# Fitting a helical minibinder to a YdhG-like protein

The starting design is a helical minibinder of 86 residues, and it finds no settled position on its target, a YdhG-like domain-containing protein from Alphaproteobacteria. Every structure here is a computed model, and every binding outcome is a prediction rather than a measurement.

Target sequence: MVQSKTSSVDEWLDGLAASDQPLFERLRAVCREELAGWDERMQWGMPGYGPPGRDNAVSFNRQKRHIAFYAGPTAIERFQDRLANLDCGKGCVRYRRADEVDFAVVRAMLRDIHARGGPMC

Starting binder: MKKERLAKKMEKFFDAFEEVDEGKLSVPEYIVKDALEEIIELIADGEEDAEEAIEALKEFFSKYSGASAEDIIKIVRILKEAFENQ

This is the structural model for those sequences.
Amino acid sequence: MVQSKTSSVDEWLDGLAASDQPLFERLRAVCREELAGWDERMQWGMPGYGPPGRDNAVSFNRQKRHIAFYAGPTAIERFQDRLANLDCGKGCVRYRRADEVDFAVVRAMLRDIHARGGPMC
Amino acid sequence: MKKERLAKKMEKFFDAFEEVDEGKLSVPEYIVKDALEEIIELIADGEEDAEEAIEALKEFFSKYSGASAEDIIKIVRILKEAFENQ
């Protein structure tokens, strides 16, 4: 018996625990909509999006204790007022639960990243 | 108490991490720091021992294109020393 290895975002989503799948499917859908024209691919062990032929500028993952949205330091700084009640690293938002994800803020961040051509750092 | 100890361990790890030559890492620094913070929290809670945390970190970095083995070894050494000094 031969098992397929995860090599695409589709396969990554299929391998998630069932409790995580609705959130990450929605996050993928929102990213695909707001980052139109960018490439979707696996990079650094996680799904992400970047300008054609370039490194991913947006990524997300299931970490053991949190849902990670990696938007880069510029986006986190620019949106700090709208992220004030969340646990943020320098380039990421950490959500403890799926219901902490405010997709209006996520969409606004994605539009900003898309317009600037990526986090650049 | 655990939170205070974790905060001190995180500062130690991030201070030591800044001494790694970041110009050789292809992975964005903020992704590396988030992954290290997660591993430090697991160690502080006692859910993983140092060897398991080091292997998890090696597996984490082996999935990233462009990360050099030398950079991974430096980070693993820093984490191992920090864990041994807790």
């Amino acid at each position: 018996m031969v098992q397929s290895k995860t090599s695409s975002v589709d396969e990554w989503l299929d391998g998630l625990a069932a409790s995580d799948q609705p959130l990450f499917e929605r996050l993928r859908a929102v990213c695909r909509e707001e980052l139109a024209g960018w490439d979707e691919r696996m990079q650094w062990g996680m799904p992400g999006y970047g300008p054609p032929g370039r490194d991913n500028a947006v990524s997300f993952n299931r970490q053991k204790r949190h849902i990670a949205f990696y938007a880069g330091p510029t986006a986190i700084e620019r949106f700090q007022d709208r992220l004030a009640n969340l646990d943020c690293g320098k380039g990421c938002v950490r959500y403890r639960r799926a219901d902490e994800v405010d997709f209006a803020v996520v969409r606004a961040m994605l539009r900003d990243i898309h317009a600037r051509g990526g986090p650049m750092c | 108490m655990k939170k205070e100890r974790l905060a001190k361990k995180m500062e130690k790890f991030f201070d030591a991490f800044e001494e790694v030559d970041e110009g050789k890492l292809s992975v964005p620094e903020y992704i590396v720091k988030d992954a290290l913070e997660e591993i430090i929290e697991l160690i502080a809670d006692g859910e993983e021992d140092a060897e398991e945390a080091i292997e998890a970190l090696k597996e984490f970095f082996s999935k990233y294109s462009g990360a050099s083995a030398e950079d991974i070894i430096k980070i693993v050494r820093i984490l191992k020393e920090a864990f041994e000094n807790q």

Each candidate mutates the running best, which is initially the starting design.

## Helix 2 and the loop before it

Does Y30Q/E38A impair binding? Both positions lie in the binder's helix 2, and neither has a reliable partner yet. Yes, predicted binding is impaired, and the starting design stays. The candidate also fails to settle on the target, so contacts cannot explain the loss.

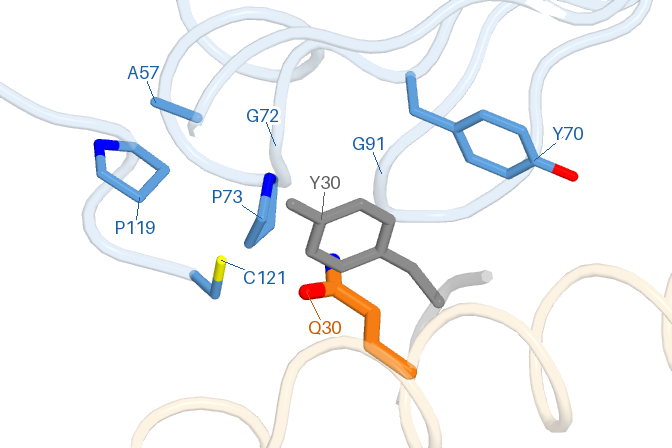
Y30Q near the target's Y70, G72 and P73, with the old side chain gray, the new one orange and target residues blue. In every panel, a dashed line is a polar contact in that particular model; the discussion ignores those that don't recur across predictions.

Does E37L/K63A, in helices 2 and 3, do anything to binding at all? Again, the original residues have no dependable contacts. Not really: the pair is predicted to be about neutral and is not kept. The binder's L37 only grazes the target's R94, and its A63 finds no regular partner, so neither appears to offer an anchor.

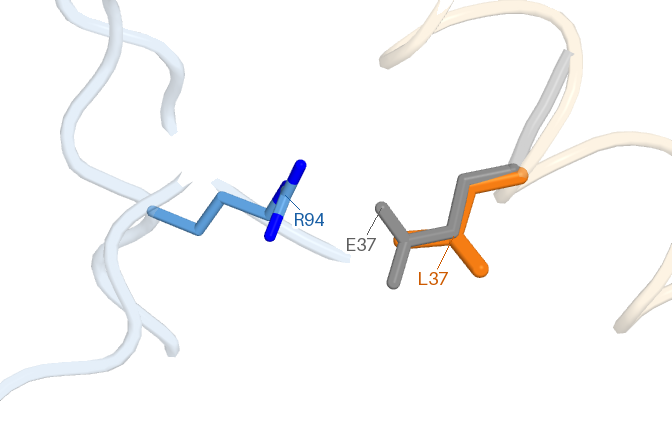
E37L beside the target's R94.

If S26G/P28L were the only difference from the running best, would binding remain the same? The binder's S26 is in a loop and its P28 is early in helix 2, both without established contacts. No, predicted binding increases, and this becomes the running best. G26 makes no lasting contact, while L28 rests against the target's W44. Leucine on a broad tryptophan ring is a plausible hydrophobic anchor, though the glycine may also help by loosening the loop.

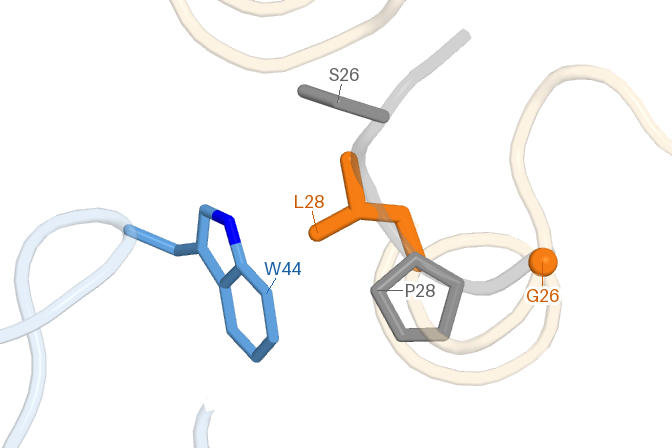
S26G/P28L with the target's W44.

Is V27L tolerated without loss of affinity? The binder's V27, in helix 2, lies against the target's W44. Yes, predicted affinity even improves, and the mutation is carried forward. L27 keeps W44 and also reaches the target's A57, V58, S59, Y70 and P119. The longer, flexible side chain probably fits a hollow that valine only partly fills. Elsewhere, the salt bridge to the target's K90 passes from the binder's E29 to its E18, and the binder's L42 leaves the target's K64.

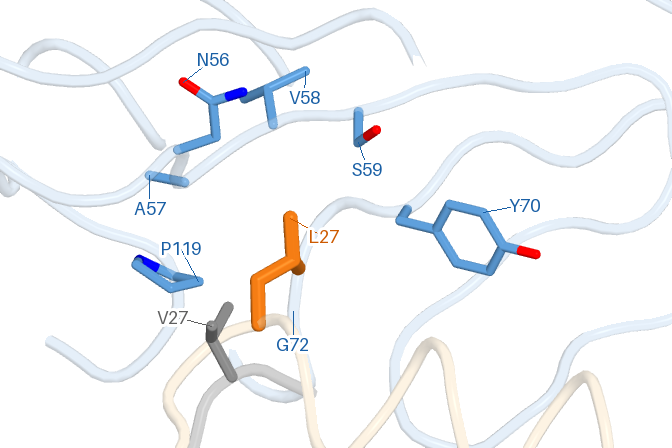
V27L among target residues including A57, V58, S59, Y70 and P119.

## The target's lysines and arginines

Does E47D reduce the binder's affinity? E47, in a binder loop, forms a salt bridge with the target's R65. No, it raises predicted affinity and joins the running best. D47 keeps the bridge with a shorter side chain. The binder's E52 replaces its E48 as partner to the target's K64, its A56 gains a backbone hydrogen bond to the target's Q3, and its L57 meets the target's M1, although its Y64 loses the target's W44. The benefit may come from a resettling of helix 3.

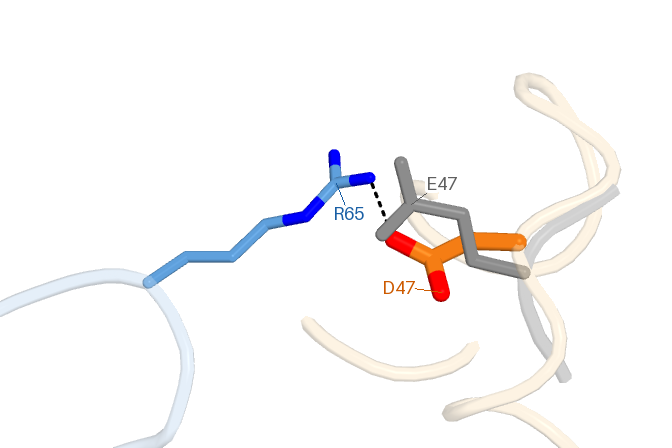
E47D beside the target's R65.

Weaker or stronger: the binder with E18Q/L42I? Its E18, in helix 1, pairs with the target's K90, and its L42, in helix 2, leans on the target's R65. Much weaker in the prediction, so both are dropped. Uncharged Q18 hardly reaches K90, while I42 still meets R65. The new helix 3 links to the target's K64 and Q3 also vanish. Lost charge pairing and isoleucine's branching near the backbone could each contribute.

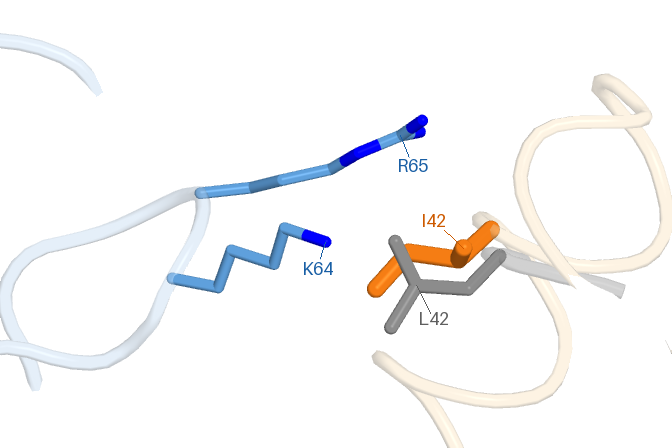
L42I beside the target's K64 and R65.

Does D34S/E52D impair binding? The binder's D34, in helix 2, hydrogen-bonds to the target's H66 and Y70, sits against Y70 and C92, and forms a salt bridge with R94. Its E52, in helix 3, pairs with the target's K64. Yes, predicted binding is severely impaired, and the pair is discarded. S34 retains only a hydrogen bond to R94, and D52 has no steady partner. Serine lacks the carboxylate that served this network, and aspartate may be too short for K64, but their shares of the loss cannot be separated.

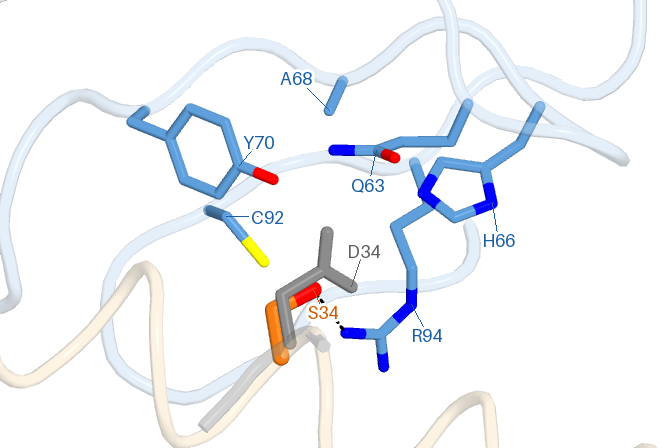
D34S among target residues including H66, Y70, C92 and R94.

Does K33D/L57E do anything to binding at all? The binder's K33, in helix 2, sits near the like charge of the target's K90, and its L57, in helix 3, touches the target's M1. Yes, it weakens predicted binding and is not kept. D33 merely brushes K90, so reversing the charge earns no salt bridge. E57 trades nonpolar contact for a hydrogen bond to the M1 backbone. That may be a poor exchange, since a carboxylate is costly to take out of water.

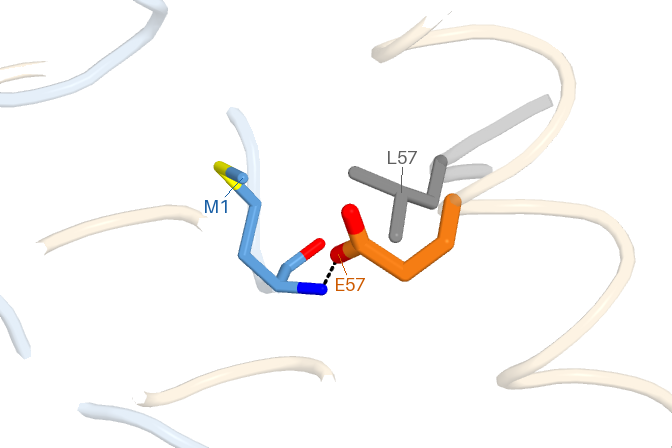
L57E beside the target's M1.

## Helix 2 and outlying positions

With L28D as the only difference from the running best, would binding remain the same? The binder's L28 rests on the target's W44. No, predicted binding falls sharply, and leucine stays. The binder no longer has a reliable placement at all. A short, charged side chain is probably unable to cover the tryptophan, which supports the idea that L28 is an anchor.

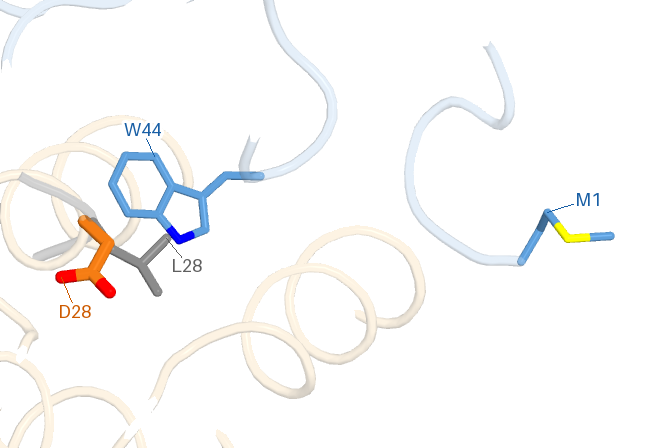
L28D near the target's M1 and W44.

Is R5E/F61V tolerated without loss of affinity? The binder's R5, in helix 1, and F61, in helix 3, have no persistent contact with the target. Yes, and predicted affinity improves, making this the running best. Neither new residue engages the target. However, the binder's E38 shifts from the target's K64 to a salt bridge with R65, and the binder's D49 pairs with K64. The effect seems indirect, perhaps through helix packing or a more negative overall charge, and neither mutation can be credited alone.

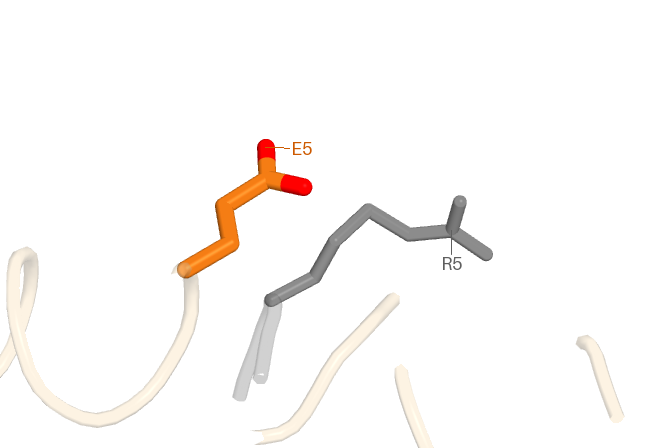
R5E, with no target residue close enough to be drawn.

Does E22M/L42M reduce the binder's affinity? Its loop residue E22 has no regular partner, and its L42 lies against the target's R65. Yes, predicted affinity drops steeply, and the running best stands. M22 stays unengaged, while M42 touches both K64 and R65 on the target. The binder's E38 and E52 lose their salt bridges, and its L27 loses the target's P119. The added contact may come at the price of shifting the wider interface.

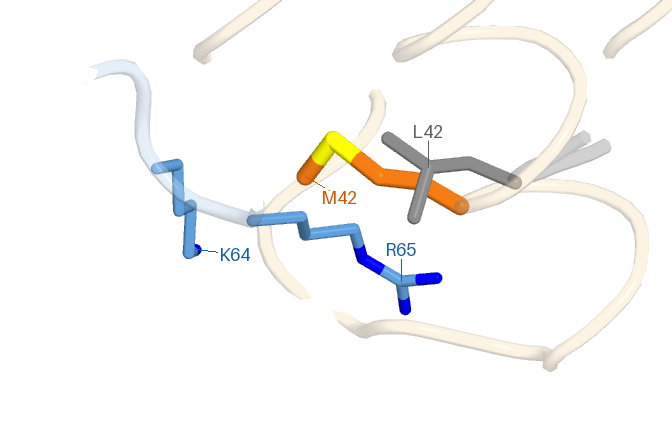
L42M beside the target's K64 and R65.

Weaker or stronger: the binder with L27T/I31F? L27 fills the hollow between the target's W44, Y70 and P119, and I31, one helical turn along, contacts the target's M1, W44, M46 and Y70. The prediction is far weaker, so neither is kept. T27 loses all steady contact, and F31 exchanges M1 for the target's S59. Threonine is probably too short and polar for the hollow, though the bulkier F31 may also displace the helix.

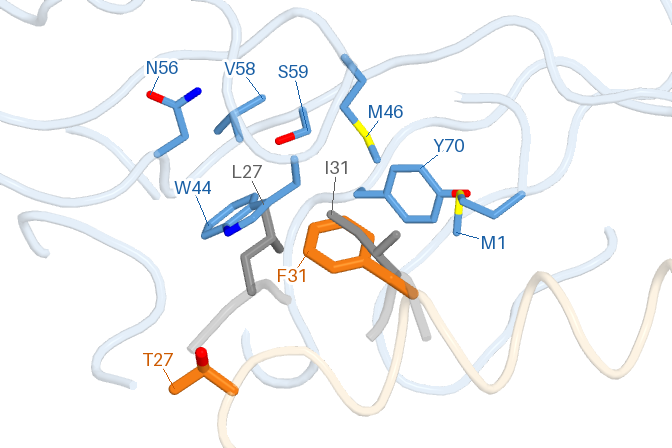
L27T/I31F among target residues including W44, M46, S59 and Y70.

Does L27F impair binding? The binder's L27 touches the target's W44, A57, V58, S59, Y70 and P119. Yes, predicted binding suffers greatly, and leucine remains. F27 keeps all these partners except P119, but the binder's E38 loses its bridge to the target's R65, and its F60 leaves the target's M46. A rigid ring probably fits badly and nudges the binder aside, so shape seems to matter here as well as hydrophobicity.

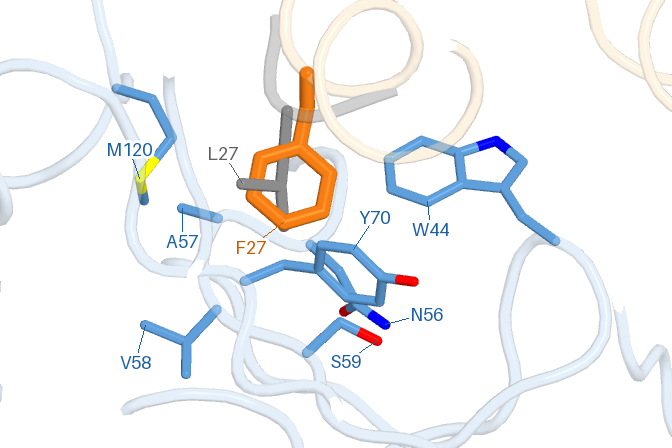
L27F among target residues including W44, A57, V58, S59 and Y70.

## Around the target's M1, K64 and R65

Does A53S do anything to binding at all? The binder's A53, in helix 3, makes no consistent contact with the target. Yes, it greatly weakens predicted binding and is dropped. S53 just skims the target's M1 and K64. The binder's I31 loses M1, and its E38 slips from the target's R65 back to K64. Serine favors helices less than alanine and may unsettle the packing, though its slight contacts do not explain so large a loss.

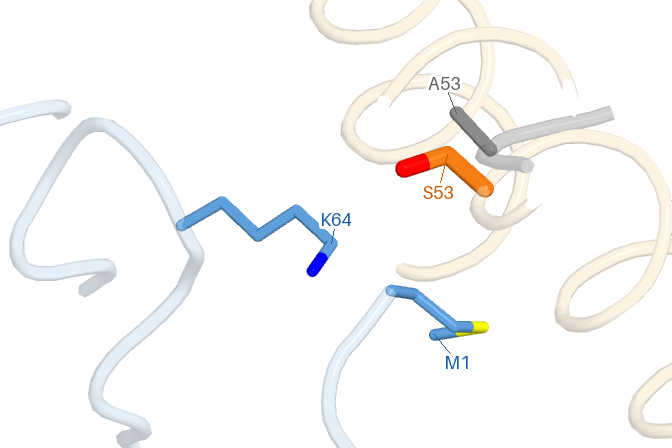
A53S near the target's M1 and K64.

Would binding remain the same with A35L/E37I? In helix 2, the binder's A35 lightly touches the target's M1, and its E37 forms a salt bridge with the target's R94. No, predicted binding decreases steeply, and the pair is discarded. L35 only brushes the target's Q63, I37 scarcely meets R94, and the binder's E38 loses its bridge to the target's R65. Added bulk at 35 and lost charge at 37 are both possible causes. The earlier E37L/K63A was about neutral, but that was in a design with no established bridge to lose.

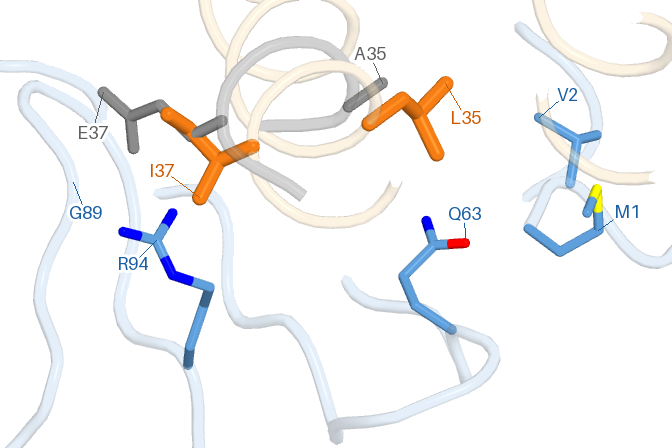
A35L/E37I near target residues including M1, Q63 and R94.

Is L42M alone tolerated without loss of affinity? The binder's L42 rests on the target's R65. No, predicted affinity is lost, and leucine stays. M42 still touches R65, but the binder's E38 trades its salt bridge there for hydrogen bonds to the R65 backbone and the target's H66. Leucine's shape may better support that charge pair. The loss is smaller than with E22M/L42M, suggesting that E22M adds a cost despite making no steady contact.

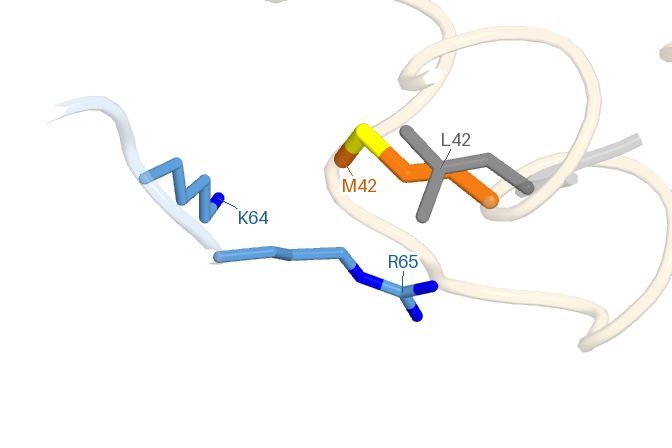
L42M, as a single mutation, beside the target's K64 and R65.

## The whole interface

The best design overall carries R5E/S26G/V27L/P28L/E47D/F61V. It is predicted to bind far better than the start, with a confidently modelled interface.

Final binder: MKKEELAKKMEKFFDAFEEVDEGKLGLLEYIVKDALEEIIELIADGDEDAEEAIEALKEFVSKYSGASAEDIIKIVRILKEAFENQ

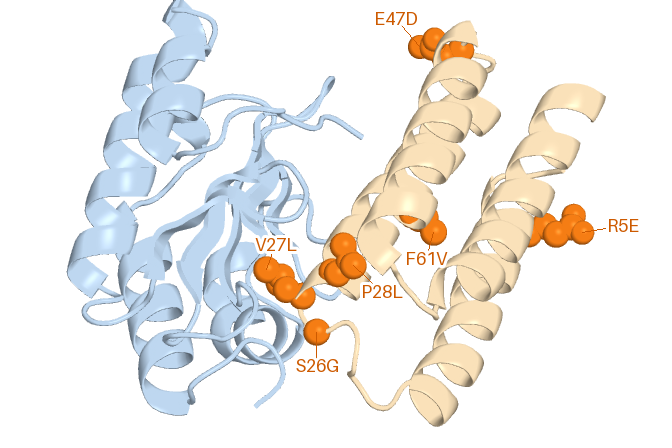
The final complex, with the target pale blue, the binder pale orange and side chains that differ from the start as orange spheres.

The predictions favor a hydrophobic anchor on the target's W44 and its neighbors. Binder position 27 is best served by leucine, over the smaller valine or the bulkier phenylalanine, and position 28 by leucine rather than a charged aspartate. The binder's I31, F60 and Y64 also cover W44, while its Y30 lies against the target's P73, K90, G91 and M120, though none of these is tested alone.

Beside this patch, the models favor acidic side chains facing the target's basic ones. The binder's D34 engages the target's H66, Y70 and R94, its E37 also pairs with R94, its E38 with R65, and its D49 and E52 with K64. Much of this evidence comes from contacts and paired mutations, so individual contributions are uncertain.

The predictions argue against stripping those charges, against polar or oversized residues at the anchor, and against methionine at 42 or serine at 53. Positions with no steady target contact also deserve care, since changes there can move predicted binding in either direction.